Mutational analysis of a nanobody designed against a helix-turn-helix protein

The starting design was a 119-residue nanobody (VHH) modeled against a helix-turn-helix domain-containing protein from Pseudomonadota. It lay across a largely helical surface, engaging it with all three complementarity-determining regions (CDRs) and part of its framework. All structures were computed, and the binding changes reflect a prediction model's assessment of each interface rather than measurements.

Target sequence: MEVAHLNQKQLAVRWCISEATLERWRSAGIGPKFLKLCGRALYRQADIEAYEESCLATSTKTVVAQVSVS

Starting design: EVQLVESGGGLVQPGGSLRLSCAASGFTSGPYFDSWVRQAPGKGLEWVSYINSGGTYTNYADSVKGRFTISRDNSKNTLYLQMNSLRAEDTASYYCARVDLEYPEFKVWGQGTLVTVSS

In silico complex, binder last:
């Protein structure tokens, strides 16, 4: 089994947030897809990167959102 | 509220190097990444690199990996992009952006700095 996953603590460190924040985000449907394995939340690396890239989205809609800068 | 100001753009020869800076003013609470995004003439926006707020995790687009290095100095509230081995296709306006990981629709963008790679 290839392991390309982060647990909740590892992702919290990567994003500089608390584990409690990740728990709240999962309950609210915010953040990357996750897996439940043996009662633990695990995050696939690809799903983490997909979320990060969606936050960086550079489509026309994203460009319009920059209006709030000035 | 946060404002971002880029600097360091200019004309450089292929194979050359350039260092961009992005000075942040103001305060951001909550989780964020800072990023560099570029727009080549007549093309759409392309993300280049991003870094977490602590400076401990970085990522790069494949087109720049191994040539560009993102960094930050939190004591100066400044983001950097070191660009090495520049190519003509790197010619673009370079923008820094701060992206909220909880509310990504509220990105903050700078005004951009032009990099021209030409002989």

Residues are numbered sequentially along each chain and belong to the binder unless assigned to the target. In CDR1, P31 rested against target I17 and W25, while N52 and Y57 of CDR2 hydrogen-bonded to target R14. CDR3 covered target W15, W25, C55 and L56, and its E102 formed a salt bridge with target R24. Framework residues L45, W47 and W109 met the target between E53 and V63. Each mutant was built from and compared with the best design so far, termed the template.

The V99I mutant was essentially unchanged in predicted binding and was not adopted. Both side chains at this CDR3 position lay against target C55 and L56, suggesting that the site had room for an extra carbon but gained little from it.

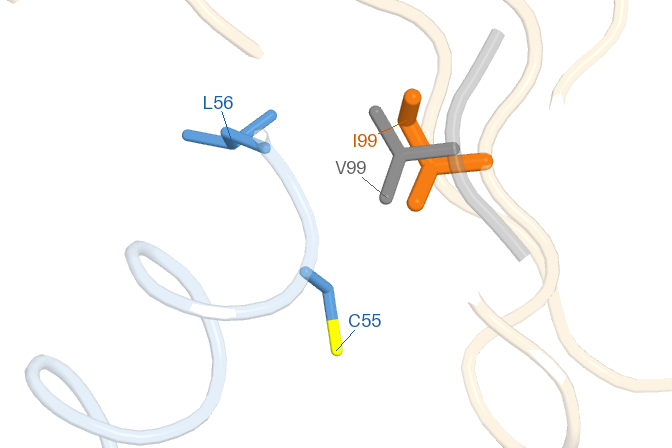
V99I is shown beside target C55 and L56, with the old side chain in gray, the new one in orange and target residues in blue. The close-ups each come from a single predicted structure, whose polar contacts are dashed; the text goes by what most predictions agree on, which may be fewer bonds.

Combining V99L and E105N in CDR3 was computed to be unfavorable, and the pair was discarded. V99 had contacted target C55 and L56, whereas E105 had no stable partner. The mutant could not be placed reliably on the target. Leucine branches farther from the backbone than valine or isoleucine and may have fitted poorly, but its effect could not be separated from that of E105N.

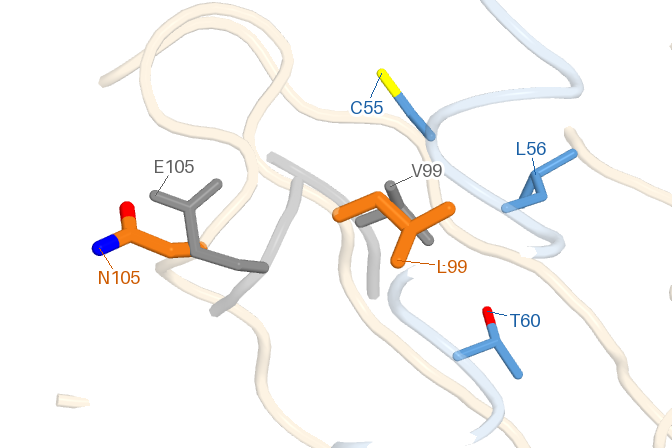
V99L and E105N are shown with target C55, L56 and T60.

Predicted affinity following E105S and F106Y turned out about the same, leaving the template in place. Neither CDR3 position made a persistent target contact before or after mutation, which probably explains the tolerance.

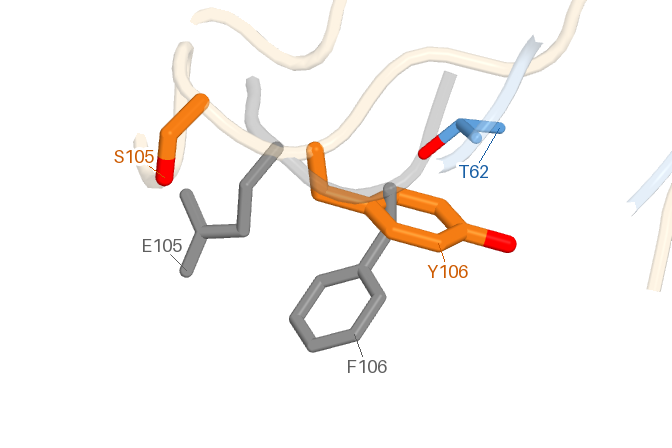
E105S and F106Y are shown with target T62.

With S53T and Y57Q in CDR2, the binder was predicted to hold the target less firmly, and neither mutation was kept. S53 had only grazed target C16, but Y57 had both packed against and hydrogen-bonded to target R14. Aromatic rings offer arginine a broad surface that glutamine lacks, so losing the ring was a plausible cause. However, the mutant's binding geometry was uncertain, and S53T may also have contributed.

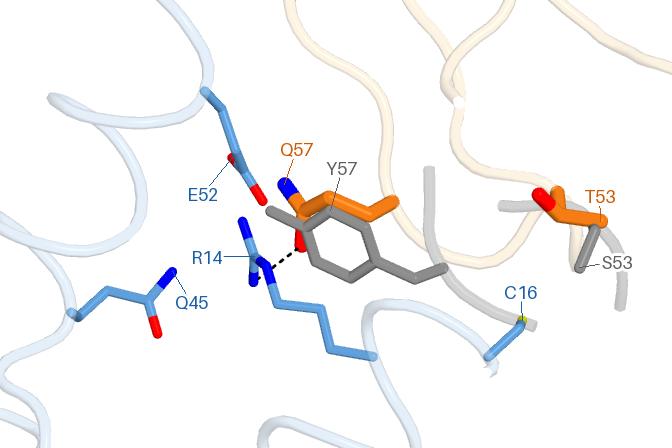
Y57Q and S53T are shown with target R14, C16, Q45 and E52.

For Y50F with L101G, the prediction was weaker binding, and the pair was set aside. In CDR2, Y50 had hydrogen-bonded to target E52. In CDR3, L101 had nestled against target W15, W25 and C55, with a backbone hydrogen bond to target Y51. Glycine removes that hydrophobic side chain and makes a loop more flexible, which could account for the decline, although no dependable complex emerged to distinguish the two mutations.

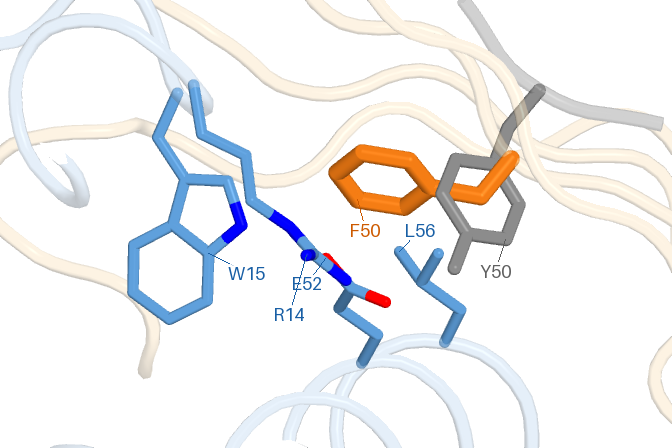
Y50F is shown with target R14, W15, E52 and L56.

When modeled together, G54R and K107S appeared to enhance binding, and this mutant became the template. In CDR2, R54 packed against target C16, which glycine had scarcely reached. In CDR3, K107 had hydrogen-bonded to the backbone of target C55 and contacted target L56 and T62, whereas the smaller serine lay against target S59.

The binder also shifted. L45 moved from target T58 to T60, P104 reached target T58, and E105 gained a backbone hydrogen bond to target T62, while F33 and W47 lost contact with target W15 and E53, respectively. Removing the long lysine may have let the binder settle differently along the helix, but neither mutation was tested alone.

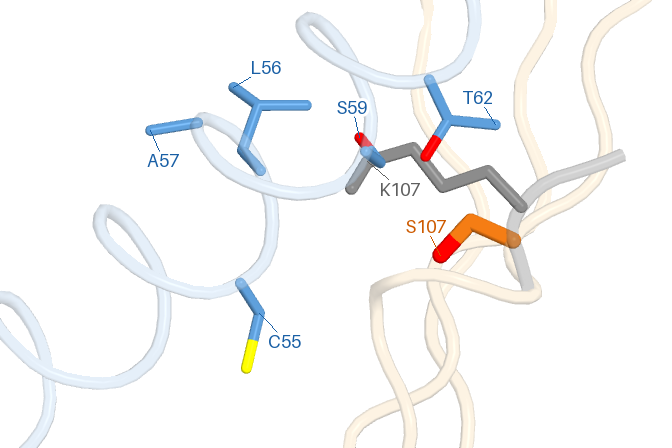
K107S is shown with target C55, L56, A57, S59 and T62.

In terms of predicted binding, the Y57W mutant was about level with the new template and was not retained. Tryptophan preserved the CDR2 packing against target R14 but lost the hydrogen bond, while F33 and Y50 gained contact with target L56. An aromatic surface thus seemed sufficient at this position.

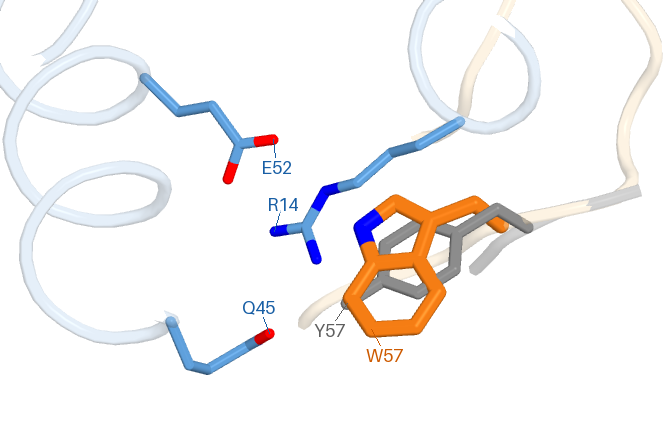
Y57W is shown with target R14, Q45 and E52.

The CDR1 mutations Y32V and F33Q had no appreciable computed effect and were not carried forward. Position 32 lacked a steady target contact with either residue. Q33 kept the packing of F33 against target E52 and added a hydrogen bond to it, and W109 gained contact with target L56. The new bond may only have repaid the cost of removing water from the polar groups.

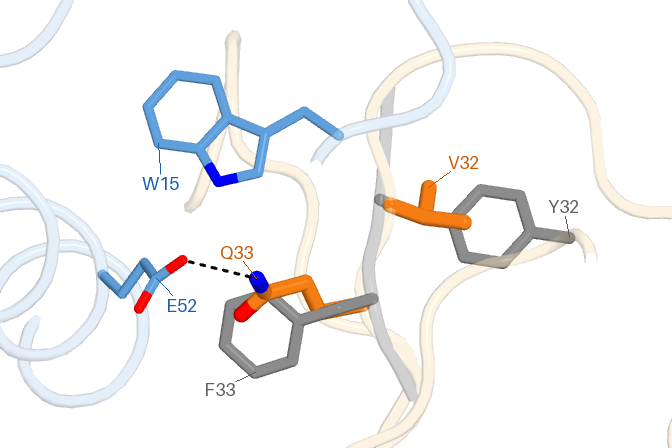
F33Q and Y32V are shown with target W15 and E52.

Modeled affinity after D100Y and L101V in CDR3 was lower, so the template stood. D100 had brushed target C55, and tyrosine found no stable partner. V101 kept the contact with target W15 and the backbone bond to target Y51, and also reached target W25. Elsewhere, F33 and Y50 gained packing, but V99 lost target L56 and S107 lost target S59. These losses suggested a less favorable seating of CDR3, which either mutation could have caused.

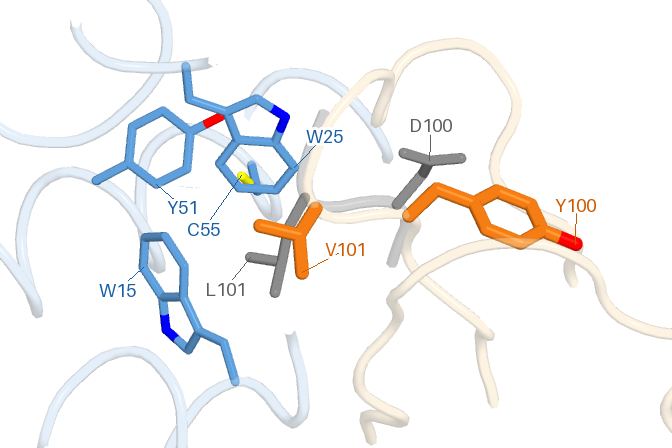
L101V and D100Y are shown with target W15, W25, Y51 and C55.

With L101Y, the binder was expected to hold the target about as firmly, and leucine was retained. Tyrosine maintained the packing against target W15 and the backbone bond to target Y51 while adding contact with target W25. F33 lost target E52, and W109 exchanged packing against target S59 for target L56. This aromatic patch apparently accepted a larger side chain without net benefit.

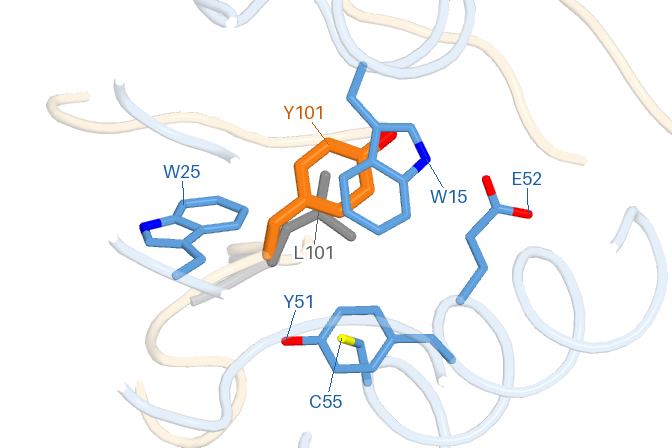
L101Y is shown with target W15, W25, Y51, E52 and C55.

For Y50F alone, the prediction was stronger binding, and the mutation entered the template. Y50 had by this stage been hydrogen-bonded to target R14 and E52. Phenylalanine gave up both bonds but still rested against target E52. No new contact explained the gain, although removing the hydroxyl may have left those charged residues freer to interact with water or each other. The result pointed to L101G as the likelier liability in the earlier pair, albeit on a different template.

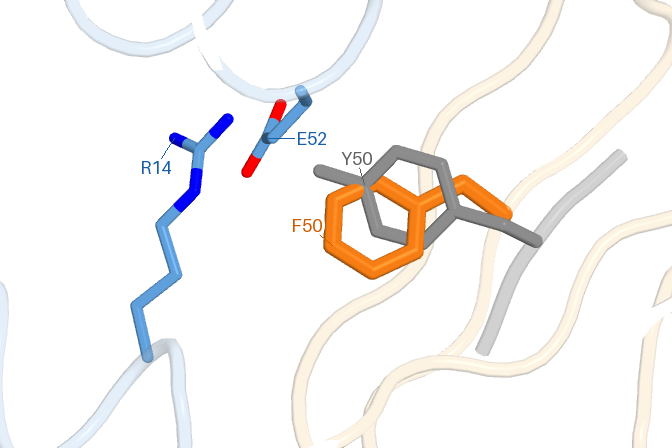
Y50F is shown with target R14 and E52.

Modeling of E102G in CDR3 indicated impaired binding, and glutamate was kept. E102 had formed a salt bridge with target R24 and lain against target W25. Glycine made only marginal contact with target W25 and Y51, and neighboring L101 lost its packing against target Y51. The loss of both charge pairing and side-chain surface probably explained the result.

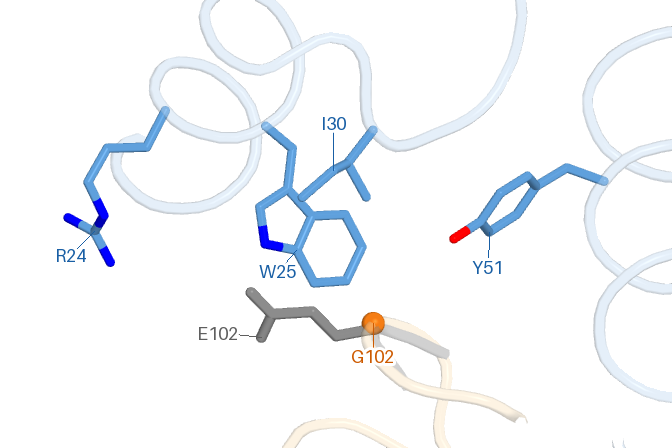
E102G is shown with target R24, W25, I30 and Y51.

The mutant carrying E105D and S107K in CDR3 was impaired in predicted binding and was dropped. D105 lacked the backbone hydrogen bond that E105 had made to target T62. The restored lysine replaced the serine's contact with target S59, bonding to the backbone of target C55 and A57 and lying against target L56. The binder shifted again, returning L45 from target T60 to T58 and F33 to target W15, while V99 and framework V37 lost target L56. This partial reversal supported a preference for a small residue at 107, although E105D remained a possible contributor.

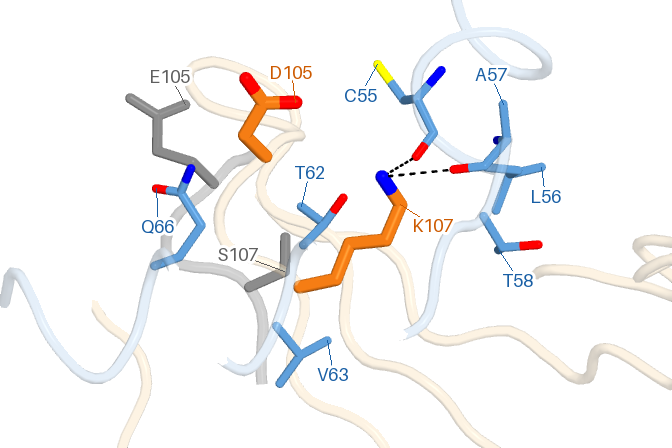
S107K and E105D are shown with target C55, L56, A57, T58, T62, V63 and Q66.

Y57W, now on the template containing F50, had little computed effect and was again left out. As before, tryptophan lay against target R14 without the tyrosine's hydrogen bond. New packing of F50 against target L56 and a hydrogen bond from E102 to target W25 brought no evident advantage.

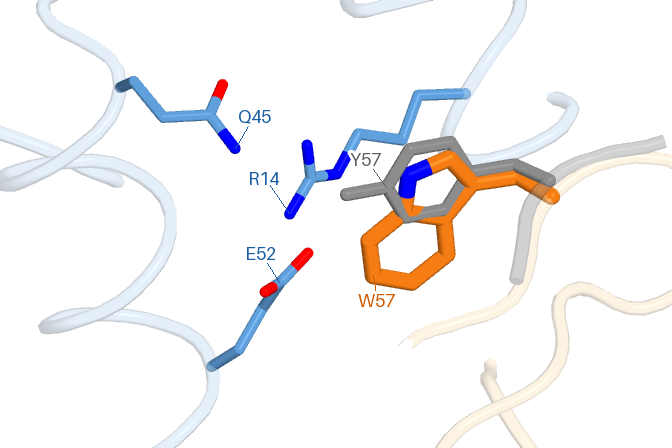
Y57W is shown with target R14, Q45 and E52.

Predicted affinity following F33L and D100M came out higher, and both mutations joined the template. In CDR1, L33 contacted target E52 as phenylalanine had, and in CDR3, M100 only skimmed target C55, like the aspartate before it. E102 gained contact with target I30, while L101 lost packing against target Y51. These small changes did not clearly explain the improvement, and neither mutation could be credited individually.

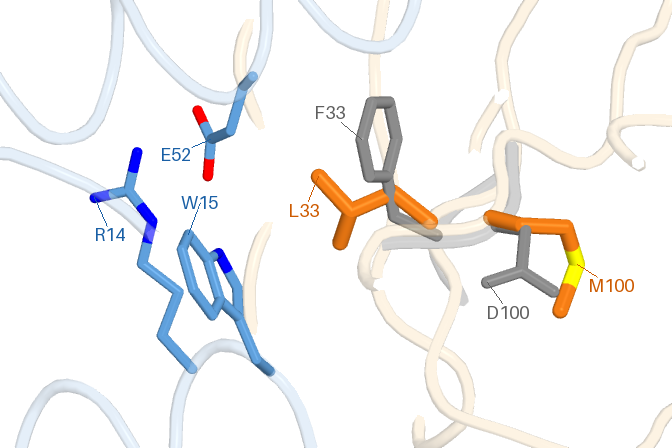
F33L and D100M are shown with target R14, W15 and E52.

With S53E in CDR2, the modeled binder held the target less firmly, so serine remained. Glutamate turned a glancing contact with target C16 into packing, F50 reached target L56, and Y57 gained packing and a hydrogen bond with target E52. The added contacts did not account for the decline. One possibility was that a larger, charged side chain was costly beside this target loop without a compensating salt bridge.

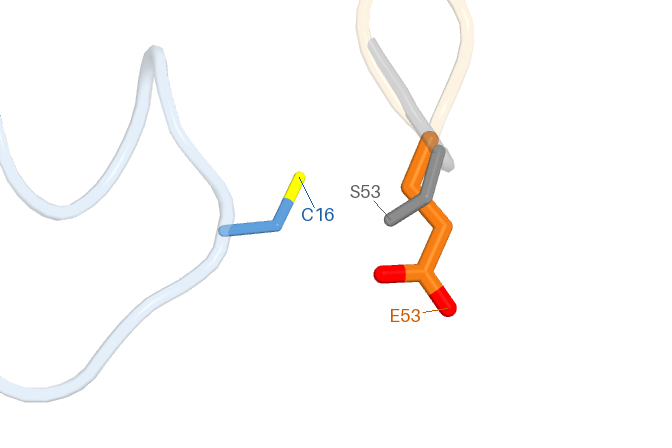
S53E is shown with target C16.

For R54K, the prediction was little or no change in binding, and arginine stayed. Both residues lay against target C16, suggesting that this CDR2 contact did not depend on arginine's guanidinium group.

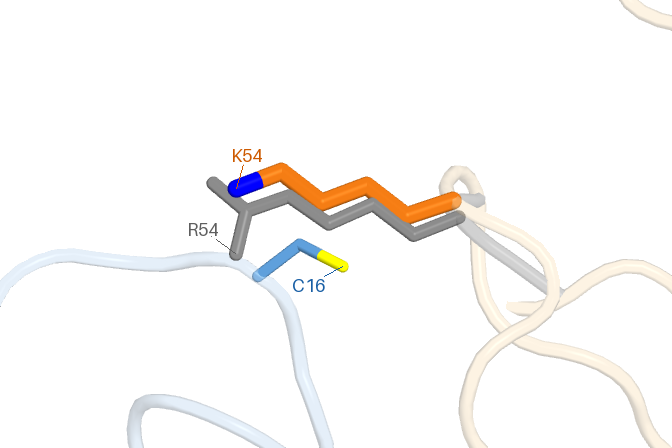
R54K is shown with target C16.

The best design overall carried F33L, Y50F, G54R, D100M and K107S. It was predicted to bind far better than the starting design, and its interface was modeled with confidence.

Final design: EVQLVESGGGLVQPGGSLRLSCAASGFTSGPYLDSWVRQAPGKGLEWVSFINSRGTYTNYADSVKGRFTISRDNSKNTLYLQMNSLRAEDTASYYCARVMLEYPEFSVWGQGTLVTVSS

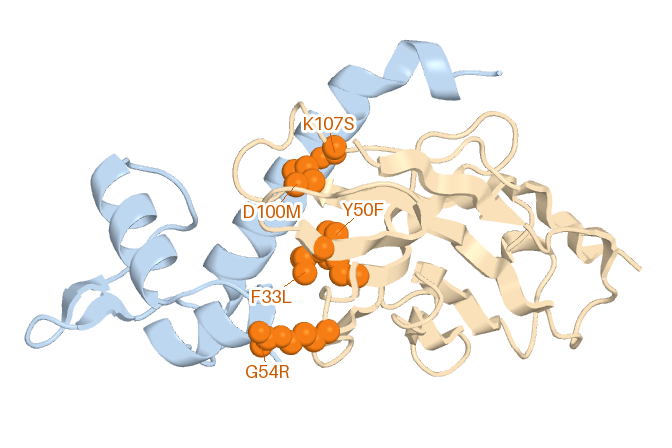
The final complex is shown with the target in pale blue, the binder in pale orange and the side chains that differ from the start as orange spheres.

Taken together, the predictions favored a binder that covered the target's hydrophobic surface with CDR3 and the adjoining framework. This meant valine or isoleucine at 99 against target C55 and L56, leucine or tyrosine at 101 against target W15, and glutamate at 102 to pair with target R24. V37, W47 and W109 gathered around target L56, and serine at 107 accompanied the preferred seating beside target S59. In CDR2, the favored residues were phenylalanine at 50 against target E52, an aromatic ring at 57 against target R14, and arginine or lysine at 54 beside target C16. L33 and M100 were supported only as a pair.

The predictions argued against glycine at 102 and glutamate at 53 and, less certainly because they came in pairs, against glycine at 101, leucine at 99, glutamine at 57, lysine at 107, and tyrosine at 100 with valine at 101. Additional hydrogen bonds were a poor guide to predicted affinity on this surface, where well-fitted packing and a preserved salt bridge appeared to matter more.